# Reading the interface of a minibinder against a Toprim domain protein

The target is a Toprim domain-containing protein from Bacilli, and the sequence shown may be just one domain of it.

Target sequence: MKVIVVEGKSDKLRIAPLIAEPVTILCTNGTVSATRLEELLQPYEGQDMIILVDADSSGDKLRKLVKREFPEANHFYIDRRYKEVATTPLRILKDVLITANIQVNKLLIEG

Starting binder: MSPEEIKRIKNILYRAIRAVMRFLRAQIAELAARGGDPREVRRLEREVERARDAAFAEVERIQ

The two are predicted to dock like this:
């Protein structure tokens, strides 16, 4: 089983249609404390943890906290020019998901 | 061992360490709730944190 961590609901809504396998998508919703992170991730500790957050200062803070508290999590990045997952072209997000070993919809029209 | 098998073992260890830390924190929280000395509570909390950091460092070094 796999879990993807994004920052917000718009990020989740953007990537969910691209995925062709069962995956849980969790939203941090701006929470950056160790306690809140543990509450969010503890139920999923046995799963492959994929971190895909915005390419900005809030995302950088979240990654730092995740690296300290959940060192086994796997971090994947969008190009900083796109800033947010929610505004990243779908073709780019698909490539990131493939790199993260997530099955994606095979015949997606690039948008 | 393959790199993938090593990664799986590391992930098991990180999860086990976190489970032990959750148990210890719950015991310290119960001490505090029963009126335990605040200095002792803080000392135990710091000790648990140091133990976790040391254990994570050992896991990270596994090859």
């Amino acid at each position: 089983m796999k879990v993807i961590v994004v920052e917000g609901k718009s990020d989740k809504l953007r990537i969910a249609p691209l995925i062709a396998e069962p995956v849980t998508i969790l939203c941090t919703n701006g929470t950056v404390s160790a306690t809140r992170l543990e509450e969010l991730l503890q139920p999923y500790e046995g799963q492959d943890m994929i971190i895909l957050v915005d390419a900005d200062s809030s995302g950088d803070k979240l990654r730092k906290l995740v690296k300290r508290e959940f060192p086994e999590a796997n971090h994947f990045y969008i190009d900083r020019r796109y800033k947010e997952v929610a505004t990243t072209p779908l073709r780019i997000l698909k490539d990131v998901l493939i790199t993260a070993n997530i099955q994606v919809n095979k015949l997606l029209i690039e948008g | 061992m393959s790199p993938e098998e090593i990664k799986r073992i590391k992930n098991i260890l990180y999860r086990a360490i976190r489970a032990v830390m959750r148990f210890l924190r719950a015991q310290i929280a119960e001490l505090a709730a029963r009126g335990g000395d605040p200095r002792e509570v803080r000392r135990l909390e710091r000790e648990v944190e140091r133990a976790r950091d040391a254990a994570f460092a050992e896991v990270e070094r596994i090859q």

The site on the target is rich in glutamate. It comprises Glu38, Gln42, Arg68 and Glu69 in helices, Asn74 in a strand, and Glu45, Gly46, Phe70, Pro71 and Glu72 in loops. The binder has 63 residues and faces this site with two helices.

All structures and binding outcomes here come from computation, with no experimental measurement behind them. Each trial mutates the binder and is compared with the parent sequence, meaning the best design so far.

## Trial 1: R22L

What happens when R22L puts a leucine in the binder's first helix?

Predicted binding is weaker, and the parent sequence stays. Arg22 forms salt bridges with the target's Glu38 and Glu45 and packs against Glu38 and Gln42. Leucine keeps only the packing on Glu38. A short hydrocarbon cannot pair with carboxylates, which probably explains the loss.

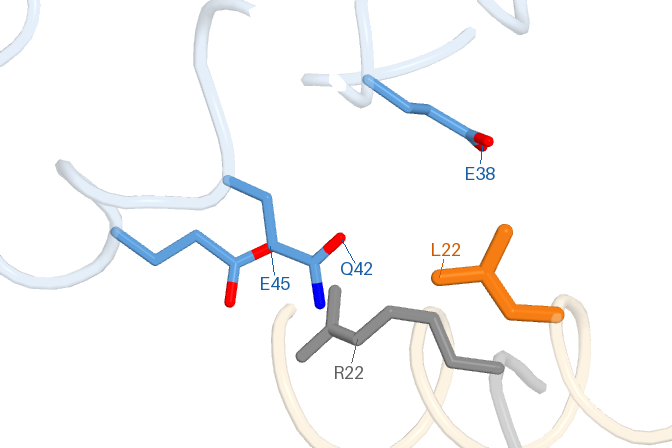
R22L beside target Glu38, Gln42 and Glu45, with the old side chain in gray, the new one in orange and the target's residues in blue. These views use one predicted model apiece and draw its polar contacts as dashes; the text counts only contacts that most of the models share.

## Trial 2: R22Q and R25I

How do R22Q and R25I together affect the first helix's hold on the target?

Predicted affinity decreases sharply, so neither is kept. Gln22 only grazes the target's Glu38 and Gln42, and Ile25 has no lasting contact to replace Arg25's salt bridge with Glu38. Elsewhere, binder Glu49 gains a salt bridge with target Arg68, while binder Asn11 loses its packing on Glu72. Removing two positive charges from an acidic patch is a likely cause, though their shares cannot be separated here.

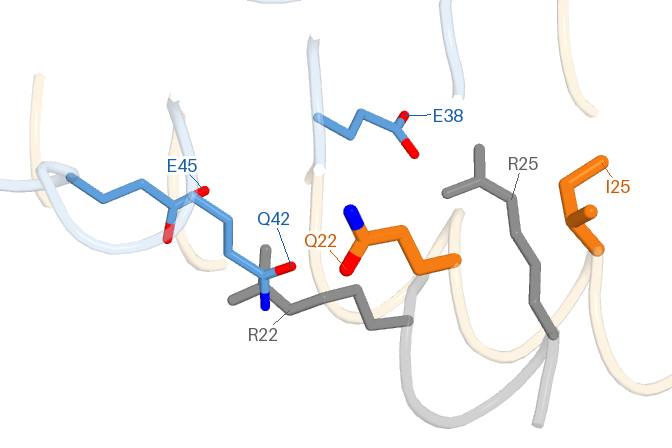
R22Q and R25I with target Glu38, Gln42 and Glu45.

## Trial 3: Y14K

What does Y14K, a lysine for a tyrosine in the first helix, do?

The calculation strongly disfavors it, and Tyr14 stays. The tyrosine rests against the target's Pro71 and Glu72, whereas the mutant cannot be placed on the target with confidence. Aromatic rings pack well against proline, and a flexible lysine seems a poor substitute even with a glutamate nearby.

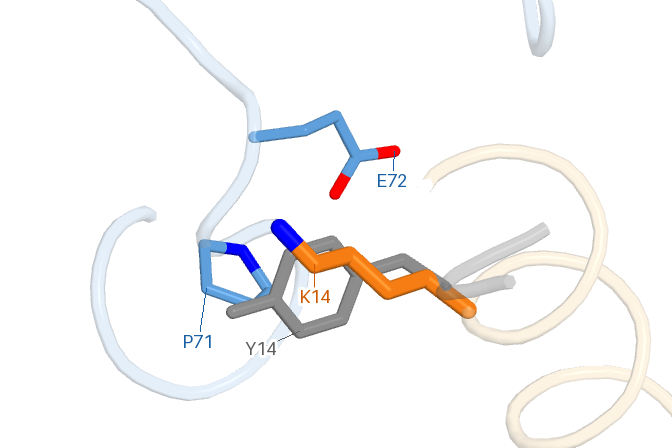
Y14K with target Pro71 and Glu72.

## Trial 4: F56K

In the second helix, what is the effect of F56K?

The modelled interface deteriorates, and the mutation is dropped. Phe56 packs on the target's Pro71. Lysine still touches that proline and adds a hydrogen bond to the backbone of target Lys67, but this apparently does not make up for losing a broad, rigid ring.

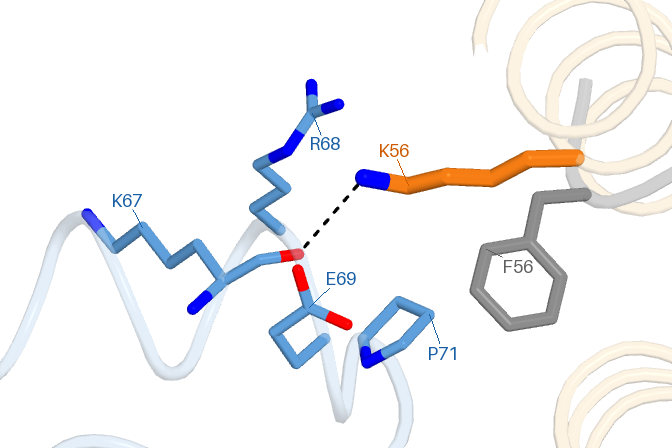
F56K with target Lys67, Arg68, Glu69 and Pro71.

## Trial 5: F56Y

How does F56Y fare at the same position?

Predicted binding is essentially unchanged, so the parent sequence keeps Phe56. Tyrosine preserves the packing on the target's Pro71 and adds a hydrogen bond to the backbone of Glu69. The ring seems to be what counts, since an added backbone hydrogen bond brings no net gain in either this trial or the previous one.

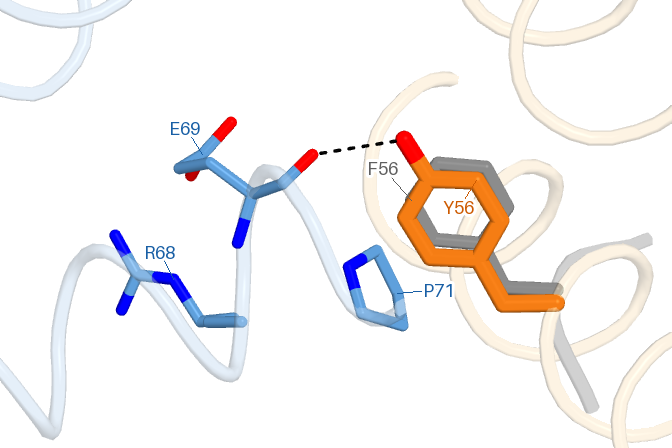
F56Y with target Arg68, Glu69 and Pro71.

## Trial 6: R52S

What follows from shortening a second-helix side chain with R52S?

Predicted affinity decreases, and serine is not adopted. Arg52 makes a salt bridge with the target's Glu69 while lying near the like-charged Arg68. Serine has no stable contact with either, and binder Arg22 also loses its packing on Glu38. The salt bridge appears to be worth more than relief from the neighboring charge.

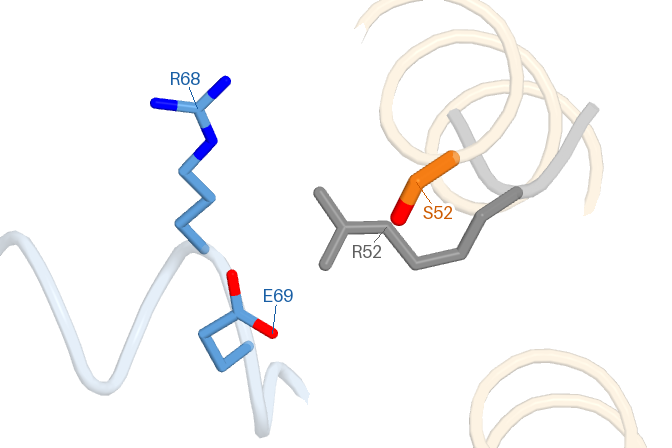
R52S with target Arg68 and Glu69.

## Trial 7: R15I

What does R15I do in the first helix?

Predicted binding is stronger, and R15I enters the parent sequence. Arg15 packs on the target's Glu45 and Gly46 but forms no salt bridge. Isoleucine packs on Glu45 alone. The contacts do not explain the gain, though a compact side chain may fit at less cost than a long, flexible one whose charge goes unpaired.

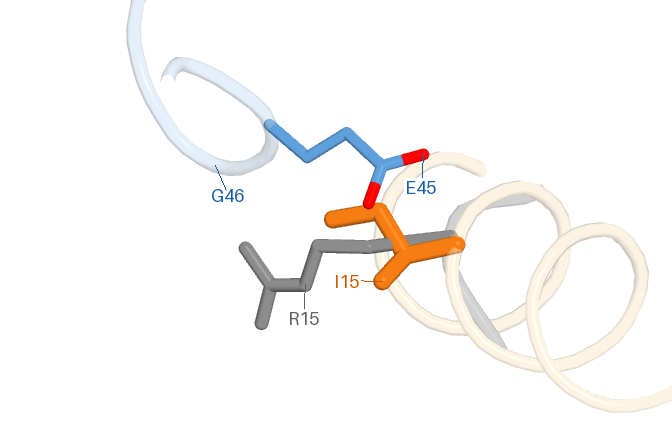
R15I with target Glu45 and Gly46.

## Trial 8: R22H

How does histidine compare with arginine in R22H?

This mutation is computed to be unfavorable and is set aside. His22 merely brushes the target's Glu38 and Gln42, and the salt bridges to Glu38 and Glu45 are gone. Histidine is shorter than arginine and mostly neutral at physiological pH, so it probably lacks both the reach and the charge.

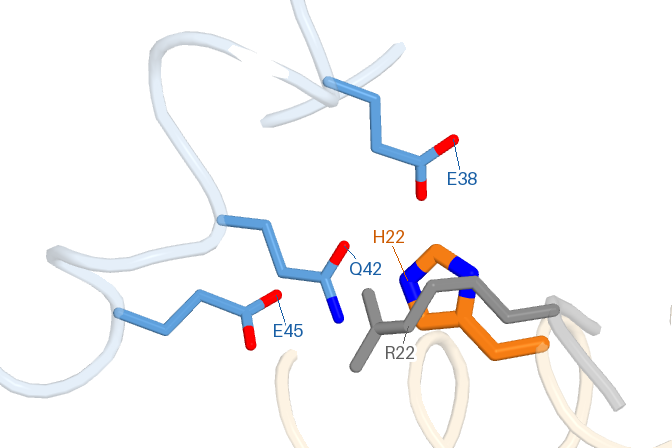
R22H with target Glu38, Gln42 and Glu45.

## Trial 9: I15Y

What happens when I15Y places an aromatic ring at position 15?

The modelled interface deteriorates markedly, and Ile15 remains. Both side chains pack on the target's Glu45, and binder Arg18 even gains packing on that residue. These contacts give no clear reason for the drop. A rigid ring may simply be too bulky beside this loop.

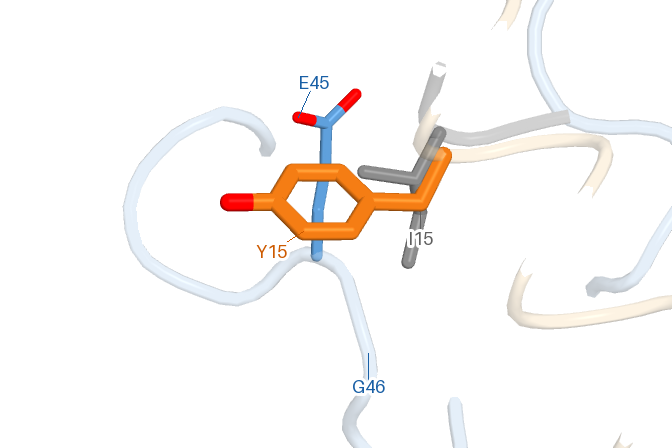
I15Y with target Glu45 and Gly46.

## Trial 10: I15F and E60Q

What is the result of pairing I15F with E60Q in the second helix?

Predicted binding is much weaker, and the parent sequence is unchanged. Phe15 packs on the target's Glu45 as isoleucine does, and binder Arg18 again adds packing there. Position 60 scarcely reaches target Pro71 as either glutamate or glutamine. The resemblance to I15Y points toward the ring, but E60Q is not tested alone.

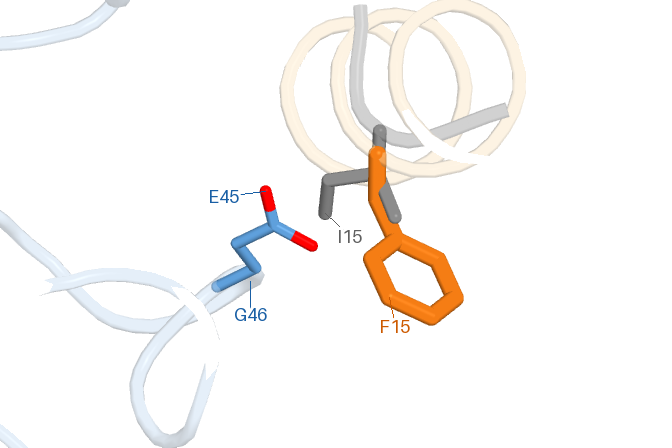
I15F with target Glu45 and Gly46.

## Trial 11: R52Q and F56I

How does the second helix respond to R52Q with F56I?

The pair is heavily disfavored by the calculation and is discarded. In the parent sequence, Arg52 pairs with the target's Glu69 and Phe56 lies against Pro71. The mutant has no reliably modelled binding position. Losing the charge and losing the ring could both contribute, as trials 6 and 4 suggest.

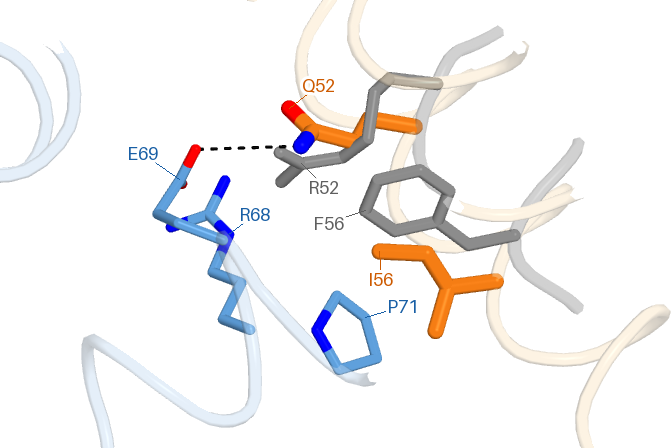
R52Q and F56I with target Arg68, Glu69 and Pro71.

## Trial 12: R42E

What does the charge reversal R42E do in the binder's second helix?

Predicted affinity stays about level, and the mutation is not carried forward. Neither arginine nor glutamate at this position makes a persistent contact with the target, which presumably explains why the sign of the charge matters so little.

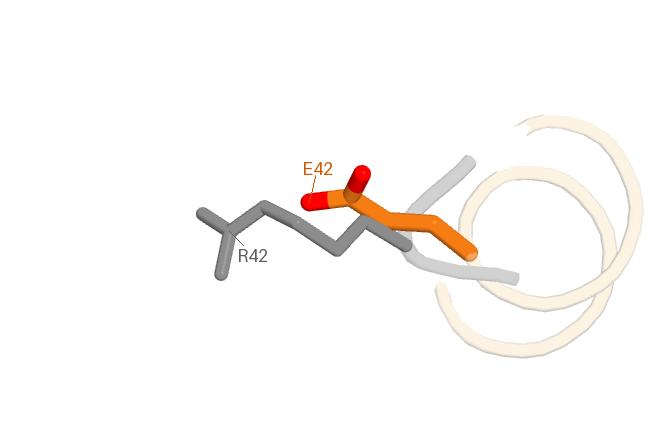
R42E, with no target residue close enough to be drawn.

## Trial 13: R25F

What comes of R25F in the first helix?

Predicted binding is weaker, so Arg25 is retained. Its salt bridge with the target's Glu38 disappears, and phenylalanine finds no consistent contact. Binder Asp53 gains a salt bridge with target Arg68, while binder Asn11 loses its packing on Glu72. This single mutation suggests that the charge at position 25 is useful in its own right.

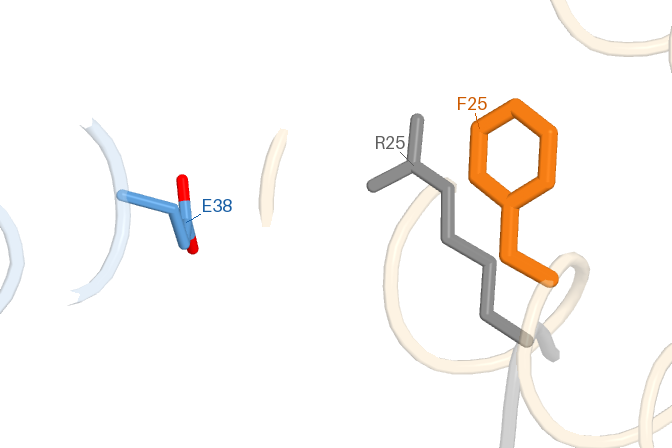
R25F with target Glu38.

## Trial 14: I12R and R52K

What do I12R in the first helix and R52K in the second do together?

The modelled interface improves, and both join the parent sequence. Position 12 has no sustained target contact before or after. Lys52, like arginine, pairs with the target's Glu69 and sits near Arg68. Binder Asp53 gains a salt bridge with Arg68, and binder Phe56 gains packing on Glu69.

Lysine may let its neighbors settle more closely, or Arg12 may add long-range attraction to an acidic surface. Neither mutation is tested alone, so the credit belongs to the pair.

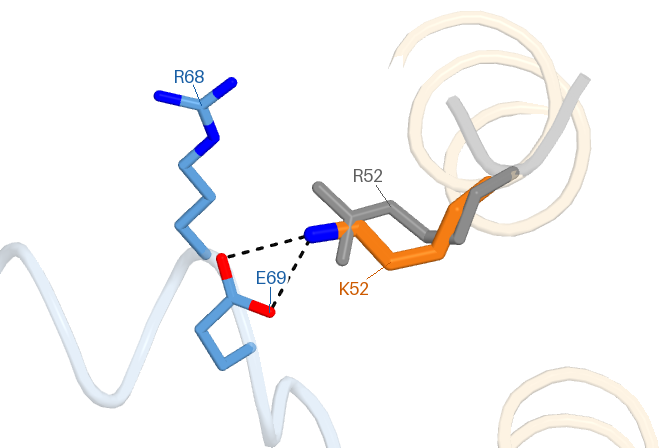
R52K with target Arg68 and Glu69.

## Trial 15: Y14V and R22Y

How does the first helix fare with Y14V and R22Y?

Predicted affinity decreases steeply, and neither is taken up. Val14 keeps the contact with the target's Pro71 but loses Glu72. Tyr22 packs on Glu38 and Gln42 without arginine's salt bridges to Glu38 and Glu45. Binder Arg25 gains a salt bridge with target Glu69, while binder Phe56 loses its packing there. Both positions are sensitive in earlier trials, so either mutation could contribute.

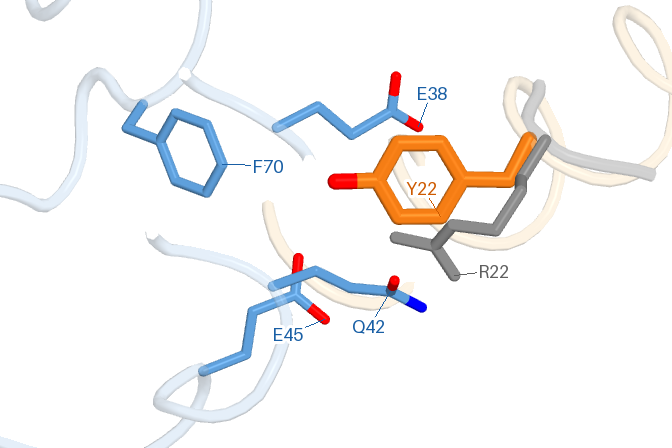
R22Y with target Glu38, Gln42, Glu45 and Phe70.

## Trial 16: D53Y

What is the effect of D53Y in the second helix?

The calculation favors it, and it is carried forward. Asp53 has a salt bridge with the target's Arg68. Tyrosine instead hydrogen-bonds to both Arg68 and Glu69 and packs against both, and binder Lys52 is no longer close to the like-charged Arg68. A ring tipped with a hydroxyl can engage neighbors of opposite charge, which plausibly outweighs the lost salt bridge.

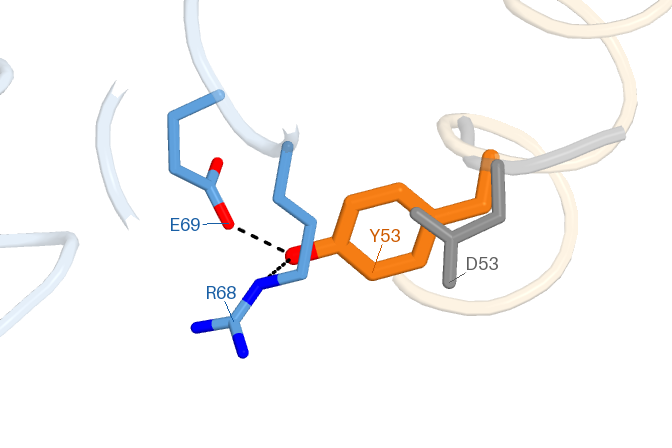
D53Y with target Arg68 and Glu69.

## What the target wants from a binder

The best design carries I12R, R15I, R52K and D53Y. Its predicted binding is much stronger than that of the starting design, and its interface is modelled with confidence.

Final binder: MSPEEIKRIKNRLYIAIRAVMRFLRAQIAELAARGGDPREVRRLEREVERAKYAAFAEVERIQ

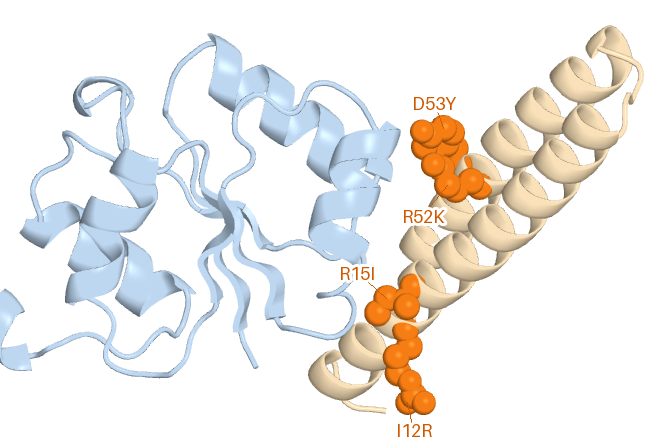
The whole final complex, with the target in pale blue, the binder in pale orange and the side chains that differ from the start as orange spheres.

On the first helix, the predictions favor long, positive side chains facing the target's glutamates. Arg22 bridges Glu38 and Glu45, and Arg25 pairs with Glu38. Binder Arg18 forms salt bridges with Glu45 and Glu72, hydrogen-bonds to the Glu69 backbone and packs on Phe70. It looks central but is never mutated. Also untested are binder Lys7, which hydrogen-bonds to target Asn74, and Asn11, which packs on Glu72.

Around the target's Pro71, the predictions favor aromatic rings: tyrosine at binder position 14, and phenylalanine or tyrosine at 56. Position 15 does best with a compact isoleucine against Glu45. At the target's Arg68 and Glu69, the favored arrangement is a positive residue at binder position 52 with tyrosine at 53. Binder Glu49 remains close to the like-charged Glu69, at an unknown cost.

The calculations argue against removing the positive charge at binder positions 22, 25 or 52, giving up the rings at 14 or 56, or placing a ring at 15. Even on this acidic site, they favor positive charge where it forms a salt bridge, and a well-fitted shape where the role is packing.